# A nanobody against the ribonuclease P protein of Mycoplasmatota

The target is the protein component of ribonuclease P, the enzyme that trims the 5′ ends of precursor tRNAs, here from Mycoplasmatota.

Target sequence: MKKRFRVKKSEQIEKIVHTRKMVKNPYFRLYKRENHDLPHFRFAVSVSKKYGKAHERNKVKRQIRAIVAAQTIRKSIDFLIVVSPQTKSLSFAAMQEALCSLLARHNIIEVS

Starting nanobody (VHH): QVQLVESGGGPVEAGGSLRLSCAASGRTNRITAMAWFRQAPGKEREFLSVLRWHLGETSIADSVKGRFTMSRDPAKITVYLQMNGLKPEDTAVYYCAADTNFRPGDYSSPSYYDDWGQGTQVTVSS

Backbone model:
């Protein structure tokens, strides 16, 4: 995943959460912000220390980035993916289904 | 809520082929799976196939494997059931179903699906 597609600054992450445009299932919460100044999308992945050890948190971040990289995502949006501890029990395929269902529901990806 | 409309049924001679379509409308961004079932007179609904939308994977029931295939057109939010080598035993009403609230479960169970079409009749004559 190219680094230009990542939200890194905490103040920008707070802007996404402050929109309060959120959808969720047991595995993820997903926040979205329109950003008409961007020619592409950006996103961040949040995994709390309660999820697991550092290597476990880094693994799920890599998995989520791989899922996002495979999608056709709308331009001019910032989004935040918050990972529930329940996600630890999912296979990669089930993780993809759970995340993509929210991406589609929040109109971040098209149903295609 | 997703509205589903099946089409393409009708009479066909044994050995023939039909292609069924199911077009989805409404809140289609909630679709996570679409499936085909059939129901012959006096029998329970029988699972035929499912497409898991975000994986692009299909599963076909053993009873029709090799004769039926499922596919989709994502741009039209439409799934298809290609039925070849049709037999009088395939005579049934064919239903399209959709799951719109992702959850683990038994894709072969009718109770798994939230929305159903009205069905299309397939009649196979000998």
């Amino acid at each position: 995943m190219k680094k230009r597609f990542r939200v890194k600054k905490s103040e920008q992450i707070e802007k996404i959460v402050h929109t309060r445009k959120m959808v969720k299932n047991p595995y993820f919460r997903l926040y979205k912000r329109e950003n008409h100044d961007l020619p592409h999308f950006r996103f961040a992945v949040s995994v709390s220390k309660k999820y697991g050890k550092a290597h476990e948190r880094n693994k799920v971040k890599r998995q989520i980035r791989a899922i996002v990289a495979a999608q056709t995502i709308r331009k001019s949006i910032d989004f935040l993916i918050v990972v529930s501890p329940q996600t630890k029990s999912l296979s990669f395929a089930a993780m993809q289904e759970a995340l993509c269902s929210l991406l589609a529901r929040h109109n971040i990806i098209e149903v295609s | 809520q997703v509205q589903l409309v099946e089409s393409g049924g009708g009479p066909v001679e044994a050995g023939g082929s039909l292609r069924l379509s199911c077009a989805a409308s409404g809140r289609t961004n909630r679709i996570t799976a679409m499936a085909w079932f059939r129901q012959a007179p006096g029998k329970e609904r029988e699972f035929l196939s499912v497409l898991r939308w975000h994986l692009g994977e299909t599963s076909i029931a053993d009873s029709v494997k090799g004769r039926f295939t499922m596919s989709r057109d994502p741009a039209k939010i439409t799934v298809y059931l290609q039925m070849n080598g049709l037999k009088p035993e395939d005579t049934a009403v064919y239903y399209c179903a959709a799951d719109t609230n992702f959850r683990p479960g038994d894709y072969s169970s009718p109770s798994y699906y939230d929305d159903w079409g009205q069905g299309t009749q397939v009649t196979v004559s000998s």

The site centres on the target's helical stretch from Ala93 to Arg105, with Tyr27 and the C-terminal tail alongside. Residues are numbered sequentially along each chain, without an antibody numbering scheme.

In the starting design, the binder's CDR2 lays His54 and Leu55 against the helix, and its Arg52 forms a salt bridge with target Glu97. Phe102 of CDR3 rests on target Tyr27, Glu97 and Ala98, while Asn29 and Arg30 of CDR1 meet the helix around target Arg105.

All structures and effects here are model predictions, untested by experiment. Each step mutates the best design so far, called the parent, and is compared with it.

## The CDR loops along the helix

Step 1 makes Y107Q in CDR3, and the modelled interaction gets much weaker. Tyr107 only grazes target Glu97, yet with glutamine there the nanobody has no reliable placement. So light a contact does not explain so large a loss. The starting design remains the parent.

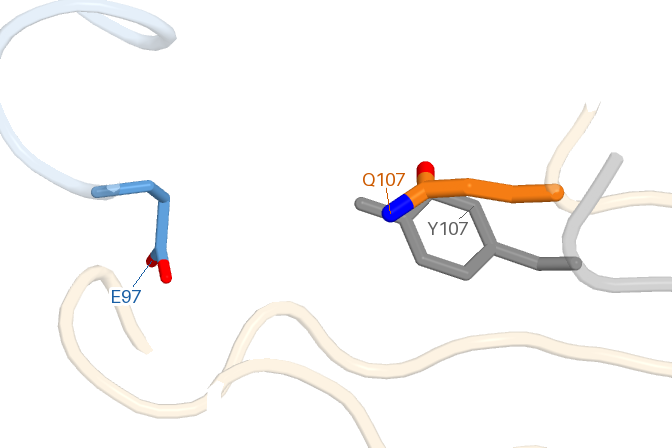
Y107Q beside target Glu97, with the old side chain in gray, the new one in orange and the target in blue. The close-ups each come from a single predicted structure, whose polar contacts are dashed; the text counts only contacts that most of the models share.

Step 2, N29Y/W53E, is predicted to weaken binding sharply. In the parent, Asn29 hydrogen-bonds to target Asn107 and the backbone of Ala104 and Arg105, while Trp53 of CDR2 leans on target Val111. The variant cannot be placed with confidence. Tyrosine may be too large for the asparagine's position, or glutamate may suit a hydrophobic neighbour poorly; the pair does not separate these possibilities.

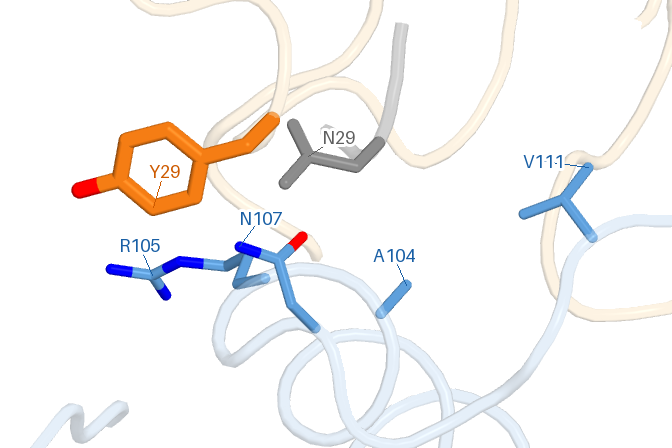
N29Y with target Ala104, Arg105, Asn107 and Val111.

Step 3 tries L55M in CDR2, which leaves the modelled interaction far weaker. Leu55 sits against target Ala93, Gln96 and Glu97, and the methionine variant yields no trustworthy pose. Both side chains are hydrophobic, so leucine's compact, branched shape probably matters on this stretch of helix.

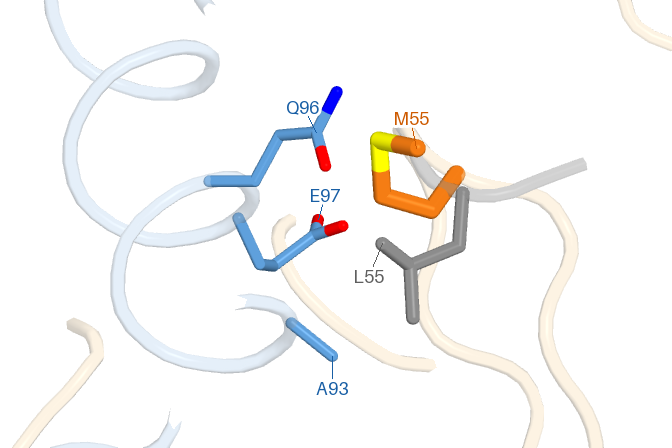
L55M against target Ala93, Gln96 and Glu97.

Step 4 makes H54F next door, and the modelled interaction gets stronger. Like histidine, Phe54 makes a backbone hydrogen bond to target Gln96 and covers Cys100 and Ser101, but it also reaches Ala104. A nonpolar ring plausibly suits this cysteine and alanine surface better than a polar imidazole. Although binder Asn29 loses its hydrogen bond to the backbone of target Arg105, the H54F design becomes the parent.

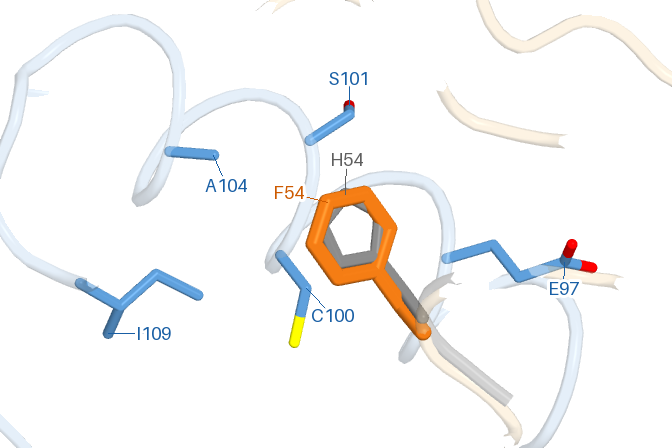
H54F among target Glu97, Cys100, Ser101, Ala104 and Ile109.

## CDR3 and the middle of the helix

Step 5, P110E, makes no appreciable difference to predicted binding. Neither proline nor glutamate holds a lasting contact with the target from this CDR3 position, and the parent stays as it is.

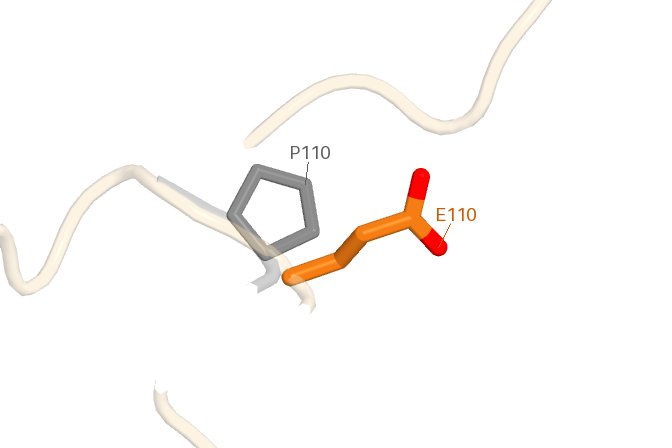
P110E, with no target residue near enough to be drawn.

Step 6 combines F54Y/S111R and is predicted to weaken binding greatly. Phe54 had covered target Cys100, Ser101 and Ala104, whereas the binder's Ser111 had no stable contact. No dependable pose emerges for the variant. Burying a tyrosine hydroxyl on a largely nonpolar patch could be costly, but the new arginine in CDR3 may also contribute.

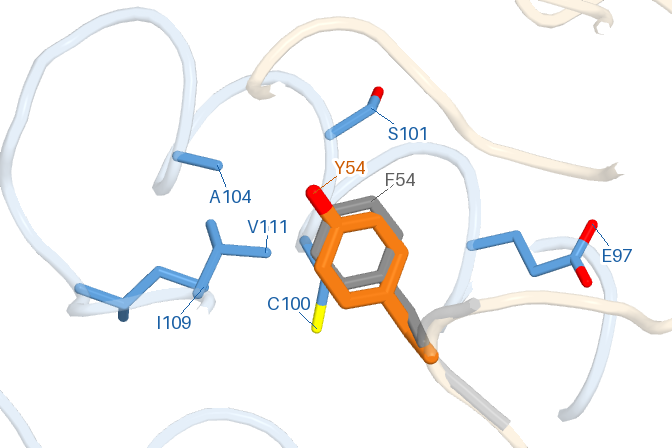
F54Y with target Glu97, Cys100, Ser101, Ala104, Ile109 and Val111.

With F54W/F102H in step 7, the modelled interaction gets much weaker. The parent has Phe54 on the patch around target Cys100, and Phe102 on target Tyr27, Ala94, Glu97 and Ala98. With both replaced, the nanobody's placement becomes uncertain. Tryptophan may be too bulky for the first surface, histidine too polar for the second, or both.

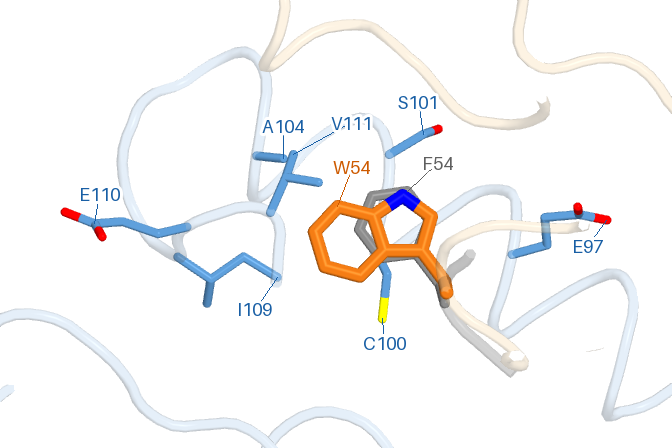
F54W with target Glu97, Cys100, Ser101, Ala104 and Ile109 through Val111.

Step 8, E57T/Y107R, is predicted to strengthen binding. Tyr107 has no persistent contact in this parent, but Arg107 forms a salt bridge with target Glu97, already the partner of binder Arg52. Position 57 in CDR2 stays off the target, although removing its negative charge might ease the approach to Glu97. The bridge is the more visible explanation, but neither mutation is tested alone. Both are carried forward.

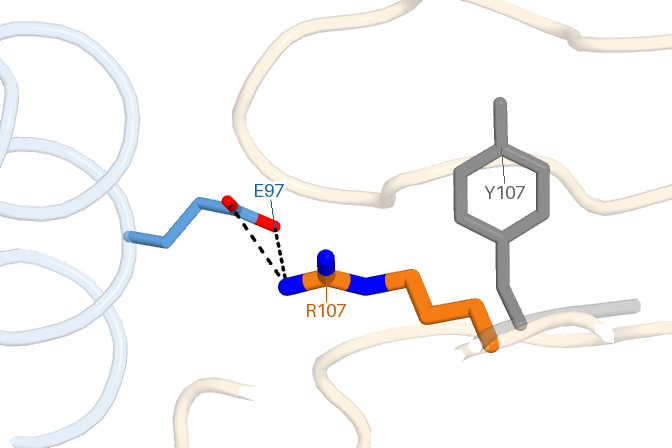
Y107R beside target Glu97.

## CDR1 and the rim of the site

Step 9 introduces T32V in CDR1, and the modelled interaction is essentially unchanged. Valine is close to threonine in size and brushes target Glu97 and Ser101 just as lightly. Elsewhere, binder Asn29 gains a hydrogen bond to target Asn107, while Phe54 loses its backbone bond to target Gln96 and framework Ile77 comes off target Val111. The parent is retained.

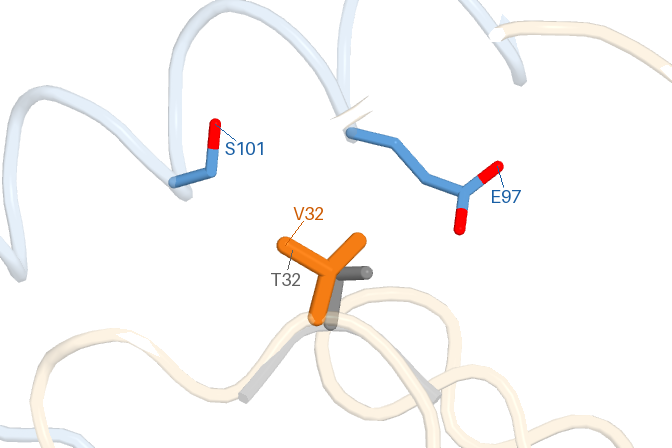
T32V near target Glu97 and Ser101.

Step 10 makes R30Y/T32V, with predicted binding about level with the parent's. Arg30 lies against target Arg105, bringing positive charges together, and Tyr30 keeps the packing without the charge. Val32 stays in light contact, and binder Asn29 gains a hydrogen bond to the backbone of target Ala104. Relieving the apparent repulsion brings no net benefit, which suggests that it costs little. The pair is not adopted.

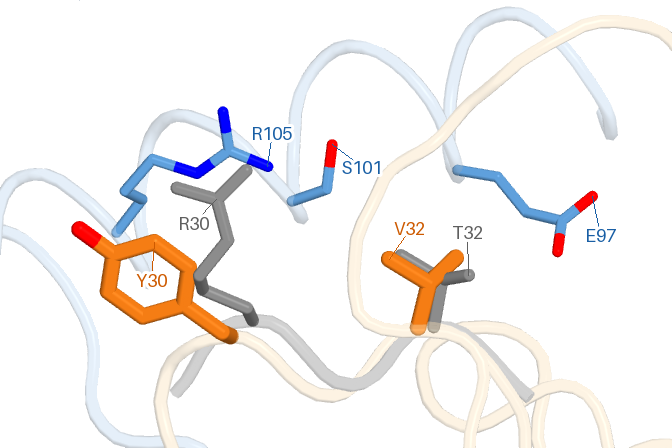
R30Y/T32V with target Glu97, Ser101 and Arg105.

Step 11 applies P110E to the current parent, which now includes E57T/Y107R, and the modelled interaction holds steady. Position 110 again has no regular partner on the target before or after, and the parent is unchanged.

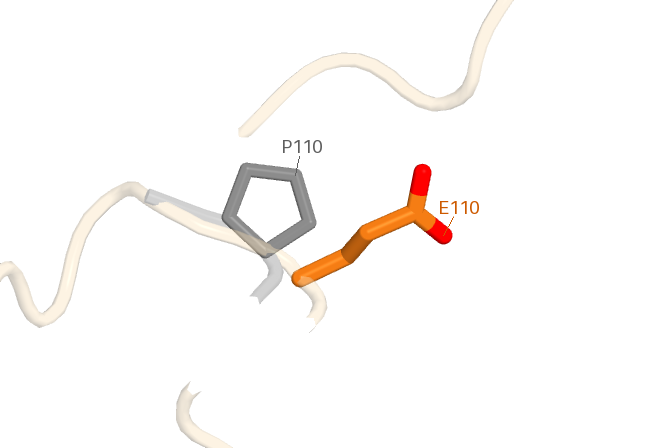
P110E in a view with no target residue within drawing distance.

Step 12, T32D, is predicted to weaken binding severely. Where threonine only skims target Glu97 and Ser101, Asp32 hydrogen-bonds to Ser101. However, binder Arg30 leaves target Arg105, and binder Arg52 loses its packing against Glu97. A carboxylate so near Glu97 probably repels it and unsettles the neighbouring contacts, at a cost the new hydrogen bond does not repay.

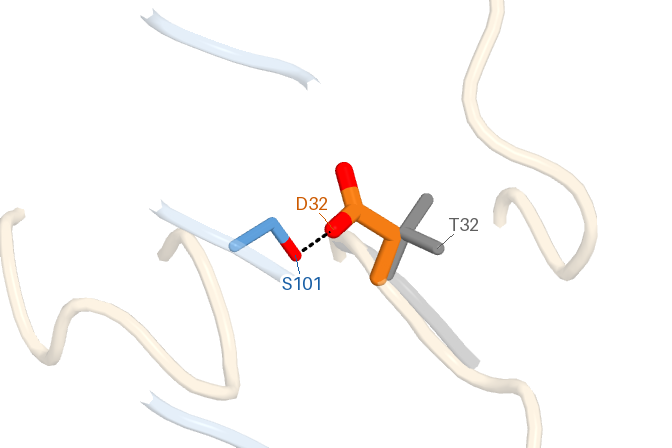
T32D beside target Ser101, with the old binder laid onto the new pose.

## The helix face and the target's tail

In step 13, N29I/F54L makes the modelled interaction far weaker. In this parent Asn29 lies loosely against the end of the target helix and the tail, while Phe54 covers target Cys100, Ser101 and Ala104. The variant has no credible pose. Leucine may lack the ring's broad surface, and isoleucine has no side-chain hydrogen bonds to offer, but the loss cannot be assigned to either.

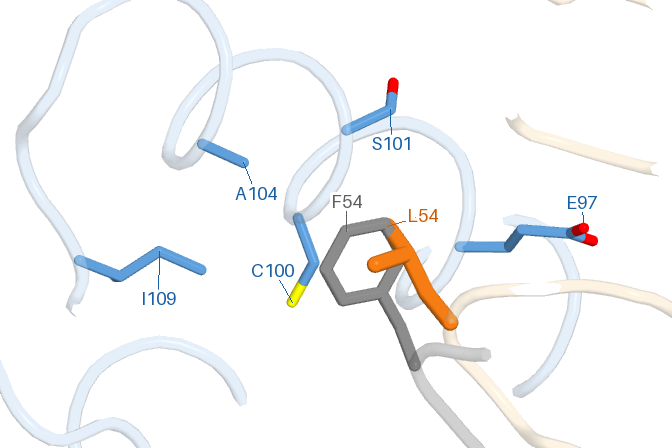
F54L among target Glu97, Cys100, Ser101, Ala104 and Ile109.

Step 14 tests L55Y/F102T, and predicted binding gets much weaker. Leu55 and Phe102 had covered adjoining parts of the target helix from Ala93 to Ala98, and without them the model settles on no clear arrangement. Tyrosine could crowd the leucine's place, while threonine is probably too small to span target Tyr27 and the helix.

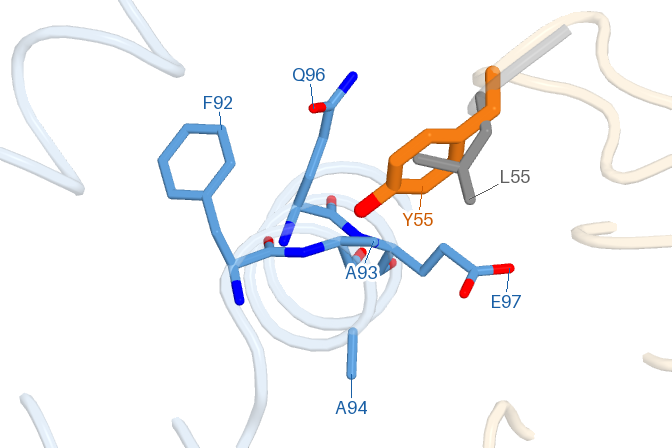
L55Y laid onto the earlier design's pose, with target Phe92, Ala93, Ala94, Gln96 and Glu97.

Step 15, T28V/W53I, leaves the modelled interaction about as strong as before. Position 28 in CDR1 gives up a faint contact with target Val111, and Ile53 only grazes that valine where Trp53 had rested on it. Binder Phe54 now reaches Val111, perhaps compensating. The large indole appears dispensable in this setting, but the parent is kept.

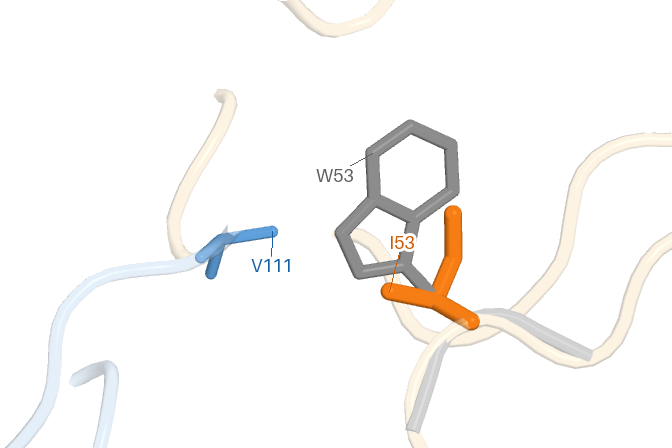
W53I next to target Val111.

Step 16 makes R52K/F102Y, which is predicted to weaken binding. Lys52 still lies against target Glu97 but lacks the arginine's salt bridge. Tyr102 keeps target Tyr27, Glu97 and Ala98 and loses Ala94. Binder Asn29 gains hydrogen bonds to target Asn107 and the Ala104 backbone, while Phe54 loses its bond to target Gln96 and Ile77 leaves target Val111. The missing bridge is a plausible cause, since lysine lacks arginine's reach and geometry, though the added hydroxyl may share the blame.

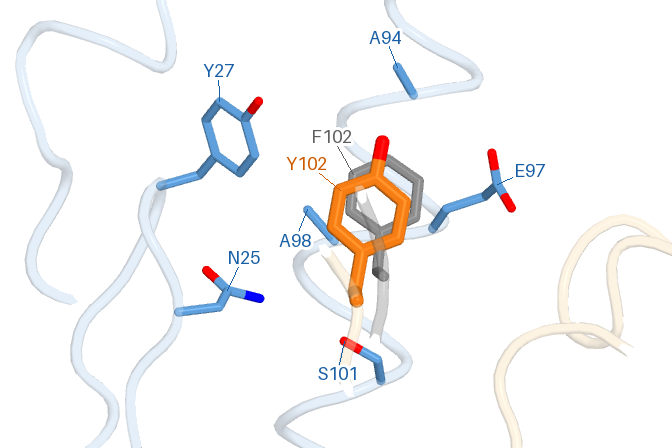
F102Y with target Asn25, Tyr27, Ala94, Glu97, Ala98 and Ser101.

## Around Glu97 and Ser101

Step 17 joins T32V/P110E, and the modelled interaction gets stronger. Val32 touches target Glu97 and Ser101 as lightly as threonine did, and position 110 remains out of steady contact. The changes are elsewhere: binder Phe54 extends to target Ile109, Pro104 of CDR3 settles on target Leu90, and binder Arg107 loses its salt bridge to Glu97.

Each mutation alone is neutral on this same parent, in steps 9 and 11, so the gain belongs to the combination. A small shift in how the loops sit is possible, but the mutated residues' own contacts do not explain it. Both mutations enter the parent.

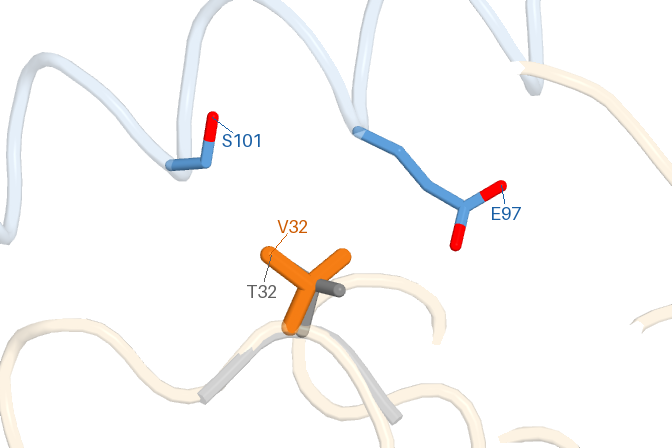
T32V alongside target Glu97 and Ser101.

Step 18, F54S/L55F, is predicted to weaken binding by a wide margin. Phe54 had spanned target Cys100, Ser101, Ala104 and Ile109, with Leu55 beside it on target Ala93, Gln96 and Glu97. The variant cannot be positioned reliably. Serine would leave much of the first patch uncovered, and a ring at position 55 may not fit the second.

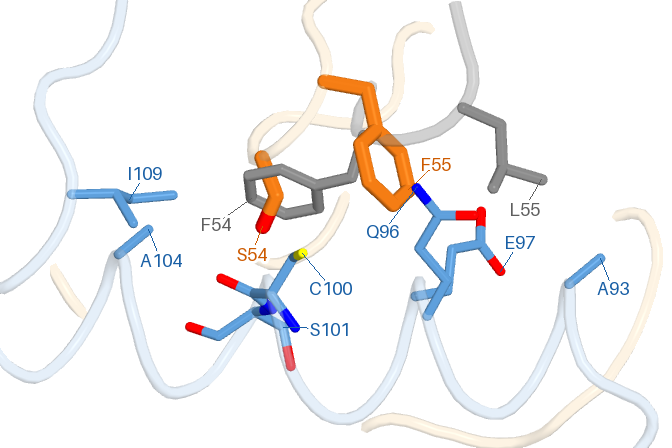
F54S/L55F with target Ala93, Gln96, Glu97, Cys100, Ser101, Ala104 and Ile109.

Step 19 makes N29S/R52V, and the modelled interaction becomes far weaker. In the parent, Asn29 hydrogen-bonds to target Asn107 and Arg52 pairs with target Glu97; the variant gives no convincing pose. Valine cannot form that salt bridge, and serine may be too short for the hydrogen bond, so either could contribute.

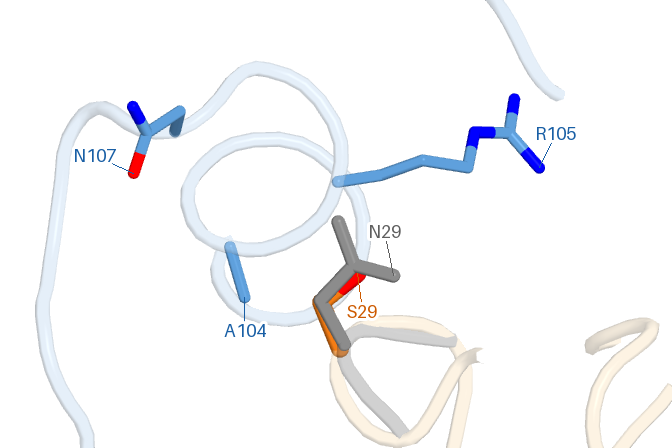
N29S near target Ala104, Arg105 and Asn107.

## The whole interface

The best design is the one from step 17, carrying T32V/H54F/E57T/Y107R/P110E. Its predicted binding is much stronger than that of the starting nanobody, and its interface is modelled with confidence.

Final sequence: QVQLVESGGGPVEAGGSLRLSCAASGRTNRIVAMAWFRQAPGKEREFLSVLRWFLGTTSIADSVKGRFTMSRDPAKITVYLQMNGLKPEDTAVYYCAADTNFRPGDRSSESYYDDWGQGTQVTVSS

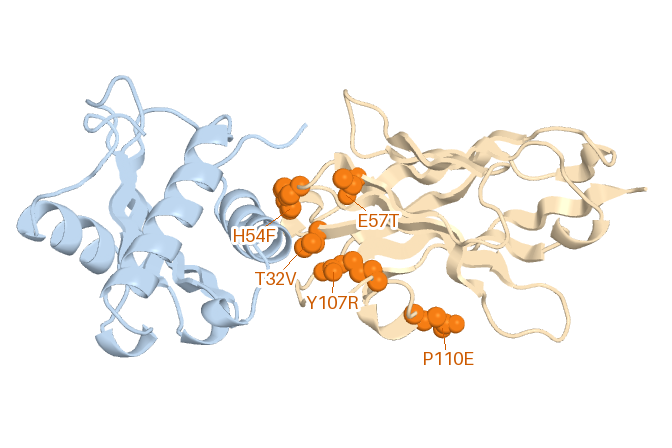
The final complex, with the target in pale blue, the binder in pale orange and side chains that differ from the start as orange spheres.

The predictions favor a binder that covers the target helix with well-fitted hydrophobic side chains. The clearest evidence is for phenylalanine at position 54, over target Cys100, Ser101, Ala104 and Ile109, and leucine at 55, over target Ala93, Gln96 and Glu97. Binder Phe102 and Pro104 extend this cover to target Tyr27 and Leu90. Every replacement of Phe54, Leu55 or Phe102 is predicted to weaken binding, although only L55M is tested alone.

Around that core, the models favor arginine at 52 to pair with target Glu97 and asparagine at 29 for hydrogen bonding just past the helix, both inferred from paired mutations. Arg107 arrives together with Thr57, but its salt bridge is absent from the final design. Positions 30 and 53 appear more tolerant, and position 32 suits a small neutral residue, with valine helping only alongside Glu110.

The predictions argue against an acid at 32 near target Glu97, glutamine at binder position 107, and changes of size or polarity in the hydrophobic core. Even a swap as mild as leucine to methionine can be costly there.